# Mutating a minibinder against a bacterial DUF458 domain-containing protein

Target sequence: MYRSPSRGSLNLTEVYWDIVDCIVNNPKDKFNLIIGTDSQNIQDRCCFVTAIIVHKEGKGARYFFTKKYEDNITSLRHKIFFETSLSVEIAGEIFKKLKDSSIKEENFNLEIHLDVGESGDTKDLIREVVGMVIGSGFSPKIKPNSFGASKVADKYTK

Starting binder, the first template: EIEEVEDIDYKKYFVVYHTKNKDEVKHMFKYFARLYRKLGKNVLVRLAKIGDTYYALGEDLDNQ

Predicted starting complex, target first:
Amino acid sequence: MYRSPSRGSLNLTEVYWDIVDCIVNNPKDKFNLIIGTDSQNIQDRCCFVTAIIVHKEGKGARYFFTKKYEDNITSLRHKIFFETSLSVEIAGEIFKKLKDSSIKEENFNLEIHLDVGESGDTKDLIREVVGMVIGSGFSPKIKPNSFGASKVADKYTK
Amino acid sequence: EIEEVEDIDYKKYFVVYHTKNKDEVKHMFKYFARLYRKLGKNVLVRLAKIGDTYYALGEDLDNQ
Repeated sequence: MYRSPSRGSLNLTEVYWDIVDCIVNNPKDKFNLIIGTDSQNIQDRCCFVTAIIVHKEGKGARYFFTKKYEDNITSLRHKIFFETSLSVEIAGEIFKKLKDSSIKEENFNLEIHLDVGESGDTKDLIREVVGMVIGSGFSPKIKPNSFGASKVADKYTK
Repeated sequence: EIEEVEDIDYKKYFVVYHTKNKDEVKHMFKYFARLYRKLGKNVLVRLAKIGDTYYALGEDLDNQ
């Protein structure tokens, strides 16, 4: 189940319909679909938040997010790989629905934003997680050029 | 059961995930097996161990 500040609760099919409606009703605009996952430890569990951001270039963005809890996340490496895999999974589901629709690939760009960068504890993981995203057929972005679920969480709390 | 091997045949396999934690690699193995099927990728995932390190290995069957 996904949530949206402007749309309430939606299943994935309803998220897909909203994306299609947005693109179809704005045929002269370029859209960026951005999928990213971030996580927080909450007591004994890790809460993963995956965001789907629909960004109309030069105009604005809206987003959908979903939460998933995992009990057995044991290391930073494990957490980052699982975050990346969740983004790839959701990107794959959305992309498949868009490919089965009348929407043409020229109307949108889809990117996966990764919560890794050249500084800090995640630098050694960059090659591996970028490779995972590329190997799955998607375009990755890393820090500082990423704005995944953490930026969505900040917007949501405001 | 996870098979102990001496080396990885990198002509056949790529490394999906590796860790010293057995439960970690089992979690990632289970998830990636489902993920590749969902993406329509013909990748077979298997578990292996070299010394104290566990591997989830992928074999891309479409490159035959």

All structures and binding effects here are computed rather than measured.

## Mutant 1

Problem. Does isoleucine in place of the binder's Phe32 help or harm predicted binding?

Solution. Neither, really, so the template stays. On the binder's helix, Phe32 rests against target Ser85 and Met132, while isoleucine only grazes Ser85. The aromatic ring itself appears dispensable.

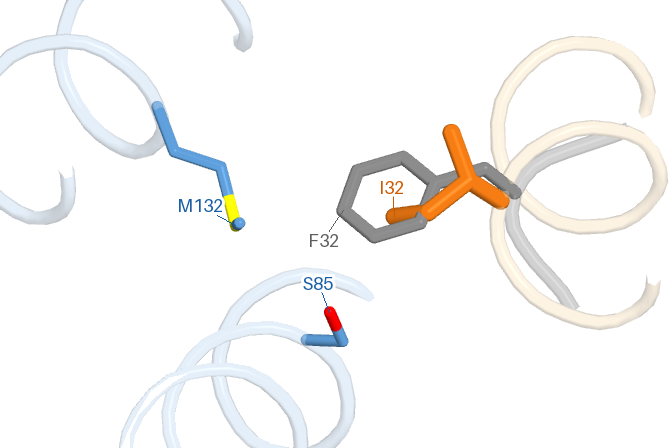
Isoleucine (orange) in place of Phe32 (gray), with target Ser85 and Met132 (blue). Here and below, any dashes link polar atoms that lie close in one sampled model; the text goes by what most predictions agree on, which may be fewer bonds.

## Mutant 2

Problem. Is alanine in place of Val16 a help, a hindrance, or neither?

Solution. A predicted help, and this mutant becomes the template. Both side chains at this strand position scarcely reach target Phe81, so the contacts do not explain the gain.

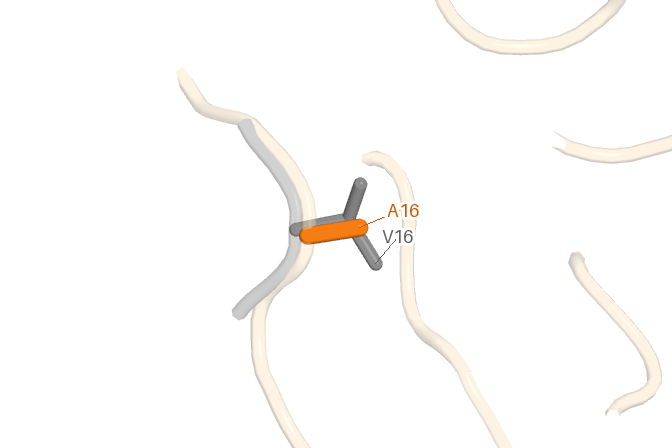
Alanine in place of Val16, with no target residue near enough to draw.

## Mutant 3

Problem. With aspartate in place of Asn21, how well is the binder expected to bind?

Solution. Probably less well, so Asn21 stays. Either loop residue only brushes target Thr74. The mutation adds a negative charge, but no changed contact accounts for the loss.

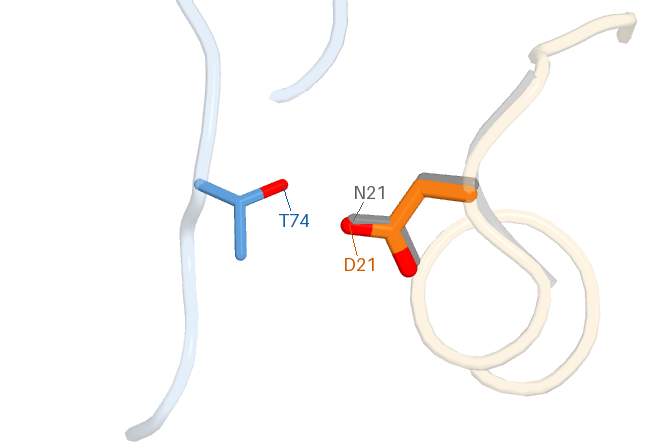
Aspartate in place of Asn21, with target Thr74.

## Mutant 4

Problem. What does arginine in place of His27 do to predicted affinity?

Solution. It lowers it sharply, and the template stands. From the helix, His27 hydrogen-bonds to target Glu70 and His78 and nestles against His78 and Phe82. Arginine holds no stable contact, perhaps because it cannot fit where the compact ring does. The binder shifts, bringing its Phe14 onto target Gly131, Met132 and Gly135, while its Tyr17 and His18 lose contacts with target Arg77.

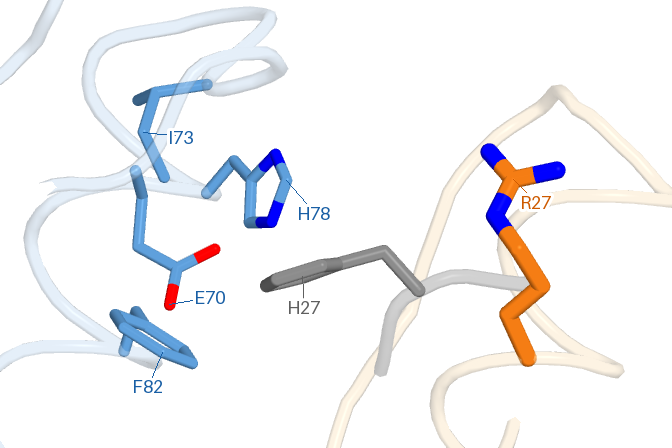
Arginine in place of His27, with target Glu70, His78 and Phe82.

## Mutant 5

Problem. Does valine in place of Leu35 help or harm?

Solution. Neither, by prediction, and the template keeps leucine. This helix residue lies against target Val88 and Glu89, and valine adds Ser85. Meanwhile, binder Tyr31 trades target Ser85 and Leu86 for Lys68 and Glu70, so gains and losses may cancel.

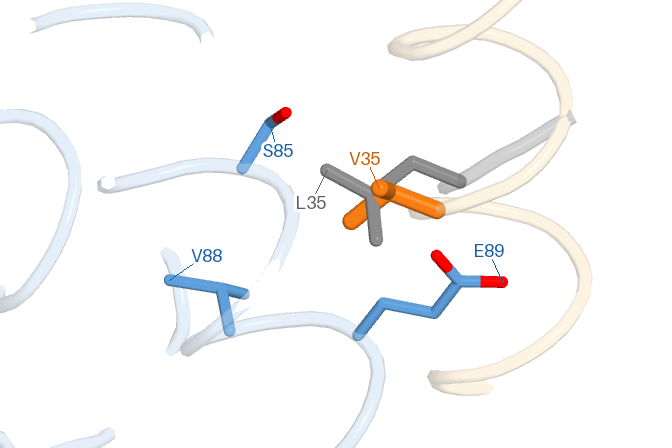
Valine in place of Leu35, with target Ser85, Val88 and Glu89.

## Mutant 6

Problem. What is the verdict on valine in place of Phe32?

Solution. A large hindrance to modelled binding, so Phe32 stays. Its contact with target Met132 disappears, and valine finds no lasting partner. Since isoleucine is tolerated without that contact, the position may need a minimum of hydrophobic bulk, which valine, one carbon smaller, lacks.

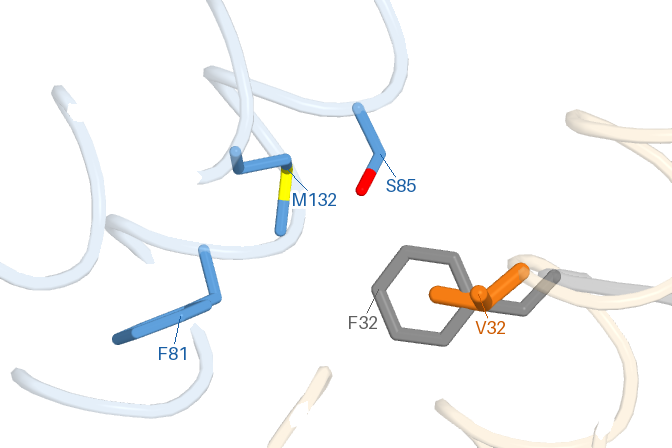
Valine in place of Phe32, with target Phe81, Ser85 and Met132.

## Mutant 7

Problem. How well does the binder bind with asparagine in place of His27?

Solution. Less well, the prediction says, and histidine is retained. Asparagine can form hydrogen bonds, yet it keeps neither those to target Glu70 and His78 nor the packing against Phe82. The binder shifts again, suggesting that histidine's ring shape and polarity together hold it in position.

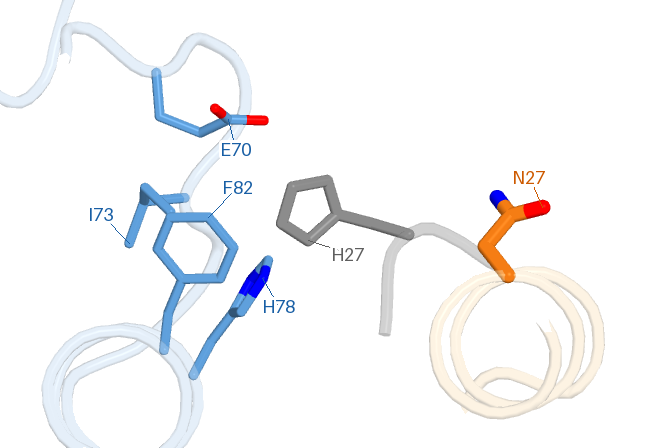
Asparagine in place of His27, with target Glu70, His78 and Phe82.

## Mutant 8

Problem. What does tyrosine in place of Met28 do to computed affinity?

Solution. It lowers it greatly, and the mutation is dropped. Met28 reaches from the helix in among target His78, Phe81 and Phe82. Tyrosine keeps Phe82 and hydrogen-bonds to His78, but loses Phe81 as the binder moves. This aromatic cluster probably accommodates a flexible, nonpolar chain better than a rigid ring.

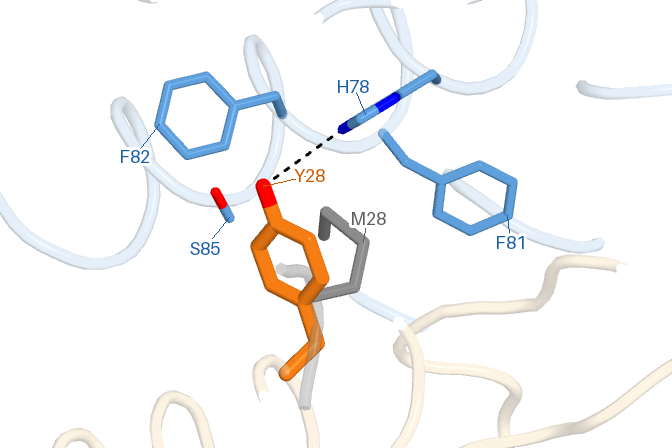
Tyrosine in place of Met28, with target His78, Phe81 and Phe82.

## Mutant 9

Problem. Does tyrosine in place of Leu39 help or harm predicted binding?

Solution. It harms it badly, leaving the template unchanged. Leu39, on the helix, leans on target Val88. The mutant cannot be placed reliably on the target, so crowding by the larger ring is only a guess.

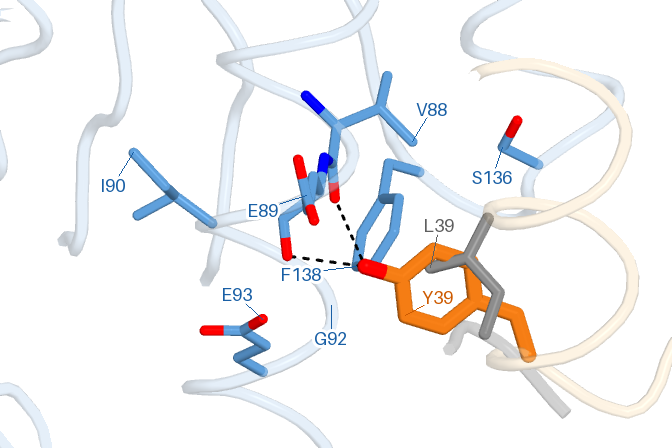
Tyrosine in place of Leu39, with target residues including Val88, Gly92 and Phe138.

## Mutant 10

Problem. Is methionine in place of Lys41 a help, a hindrance, or neither?

Solution. A help to predicted binding, and this is the new template. Both loop residues touch target Ser136, where an uncharged chain may be easier to shield from water. Elsewhere, binder Phe14, Tyr17 and His18 gain packing with target Gly135, His78 and Glu128, respectively, which may also contribute.

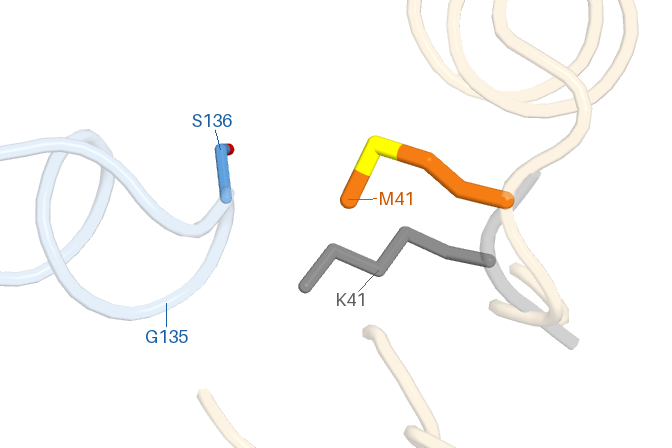
Methionine in place of Lys41, with target Gly135 and Ser136.

## Mutant 11

Problem. With tyrosine in place of His18, how well is the binder expected to bind?

Solution. Probably far less well, so His18 stays. Both strand residues pack against and hydrogen-bond to target Arg77 and Glu128, but the mutant loses the hydrogen bond from its own backbone to Arg77. The bigger ring may pull the strand out of position.

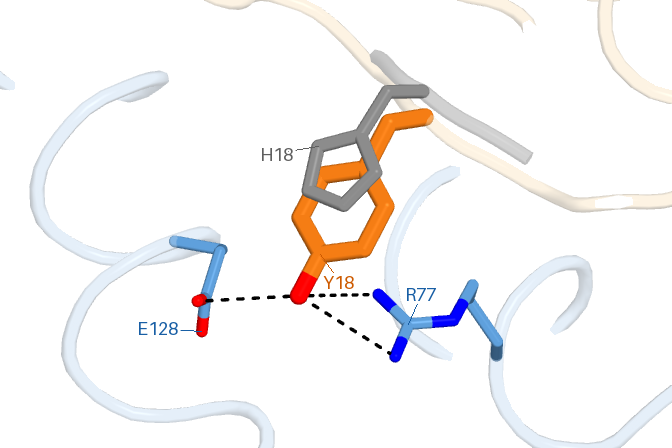
Tyrosine in place of His18, with target Arg77 and Glu128.

## Mutant 12

Problem. What do phenylalanine in place of Val15 and isoleucine in place of Leu39 together do to predicted affinity?

Solution. They raise it, and both enter the template. On the strand, Val15 hardly reaches target Met132, whereas phenylalanine settles against it, a commonly favorable pairing of ring and sulfur. Position 39 keeps target Gly92 and exchanges Glu93 for Glu89. Binder Leu35 also gains packing, while His18 loses target Glu128. Neither mutation can be credited alone.

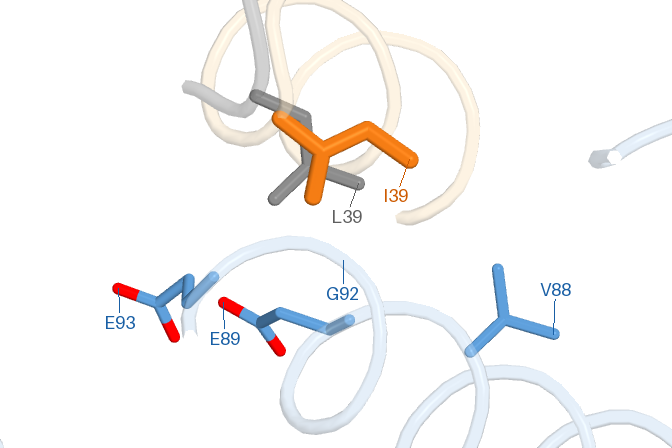
Isoleucine in place of Leu39, with target Val88, Glu89, Gly92 and Glu93.

## Mutant 13

Problem. Do histidine in place of Phe14 and methionine in place of Ile39 help or harm?

Solution. They harm modelled binding severely, and neither is kept. Phe14, on the strand, covers target Met132 and Gly135, which the more polar histidine merely skims. Position 39 leaves target Glu89 and Gly92 for Val88 and Phe138. Lost packing at either site could be responsible.

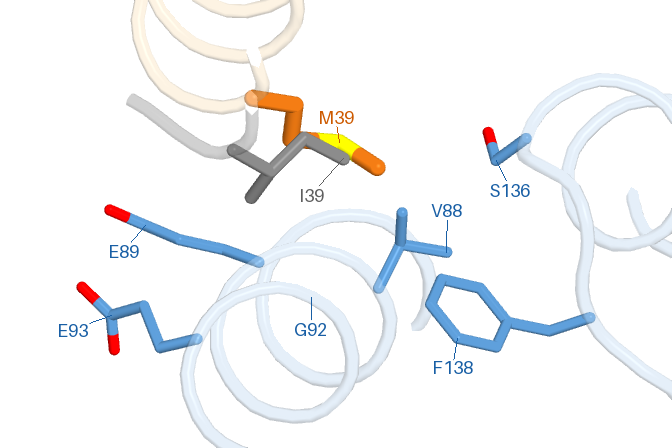
Methionine in place of Ile39, with target Val88, Glu89, Gly92 and Phe138.

## Mutant 14

Problem. What is the verdict on lysine in place of His27 together with phenylalanine in place of Lys38?

Solution. A major predicted hindrance, so the template stands. The mutations remove the histidine that bonds to target Glu70 and His78, and the helix lysine that lies along target Glu89 and Glu93, forming a salt bridge with Glu89. No dependable bound arrangement emerges, so the new contacts are unknown and the blame cannot be divided.

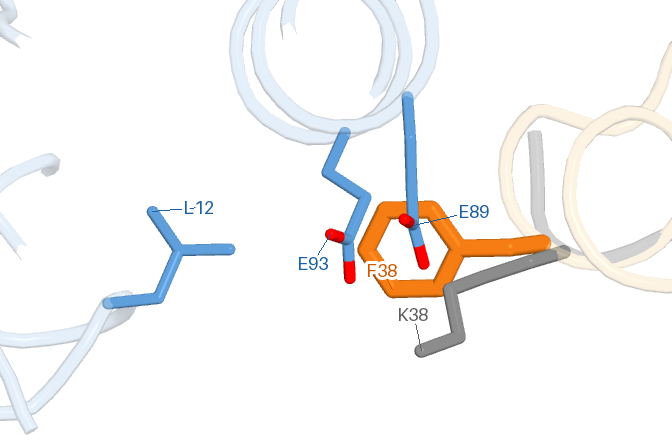
Phenylalanine in place of Lys38, overlaid on the template's pose, with target Leu12, Glu89 and Glu93.

## Mutant 15

Problem. How well does the binder bind with histidine in place of Ile39?

Solution. Less well, by prediction, so isoleucine remains. Histidine gives up target Glu89 and Gly92 to touch Phe138 and hydrogen-bond to the backbone of Ser136, while binder Lys38 loses packing but gains a salt bridge to target Glu93. These new contacts apparently do not repay the lost fit along the target helix.

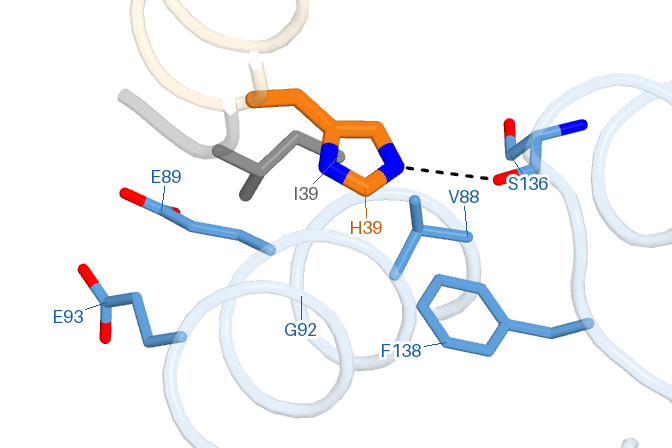
Histidine in place of Ile39, with target Glu89, Gly92, Ser136 and Phe138.

## Mutant 16

Problem. What do lysine in place of Phe14 and leucine in place of Ile39 do to computed affinity?

Solution. They lower it, and neither is adopted. Lysine still touches target Gly135 and hydrogen-bonds to its backbone, but loses Met132. Leucine keeps target Gly92 without Glu89. Uncovering hydrophobic Met132 is a plausible cost, though the two effects are not separated.

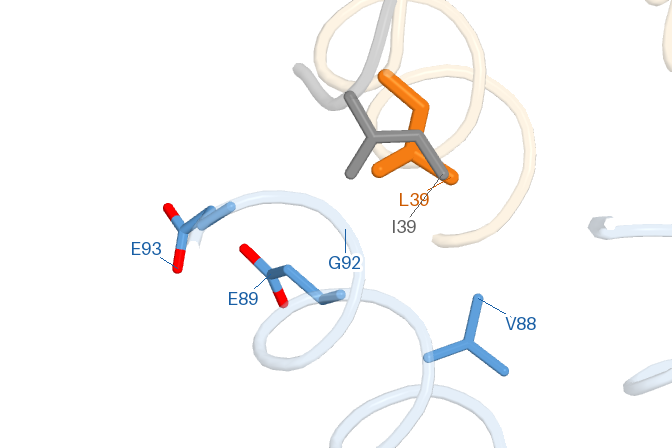
Leucine in place of Ile39, with target Val88, Glu89, Gly92 and Glu93.

## What this target wants from a binder

The best design is mutant 12, which carries Phe15, Ala16, Ile39 and Met41 and is predicted to bind far better than the start.

Final sequence: EIEEVEDIDYKKYFFAYHTKNKDEVKHMFKYFARLYRKIGMNVLVRLAKIGDTYYALGEDLDNQ

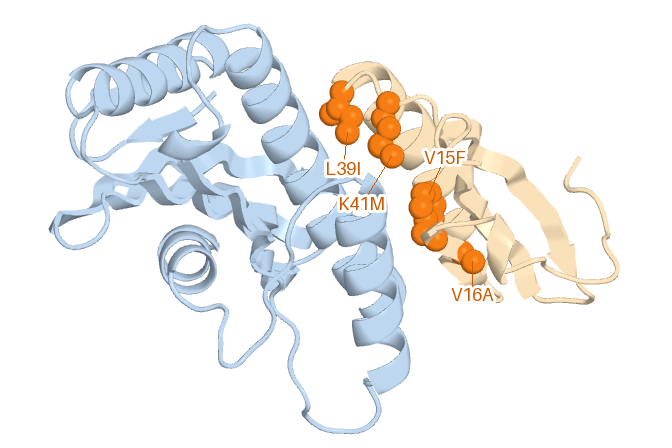
The final complex, with the target pale blue, the binder pale orange and the side chains that differ from the start as orange spheres.

The predictions favor a binder helix that sets His27 against target Glu70, His78 and Phe82, and flexible Met28 among target His78, Phe81 and Phe82. Further along, they favor phenylalanine or isoleucine at 32, leucine or valine at 35, and a branched aliphatic chain at 39. Binder Glu24 bonds to target Thr74 and Ser75, and binder Tyr31, Arg34 and Lys38 engage target Glu89, though none of these four is tested alone.

On the binder's strand, the favored design has Tyr17 and His18 at target Arg77, a small residue at 16, and phenylalanines at 14 and 15 over target Met132, the last two supported only by paired mutations. In the loop, methionine is preferred to lysine at 41.

The predictions argue against arginine or asparagine at 27, valine at 32, aspartate at 21, tyrosine at 18 or 28, and tyrosine or histidine at 39. A new hydrogen bond does not rescue predicted binding at 28 or 39 when the earlier packing is disturbed.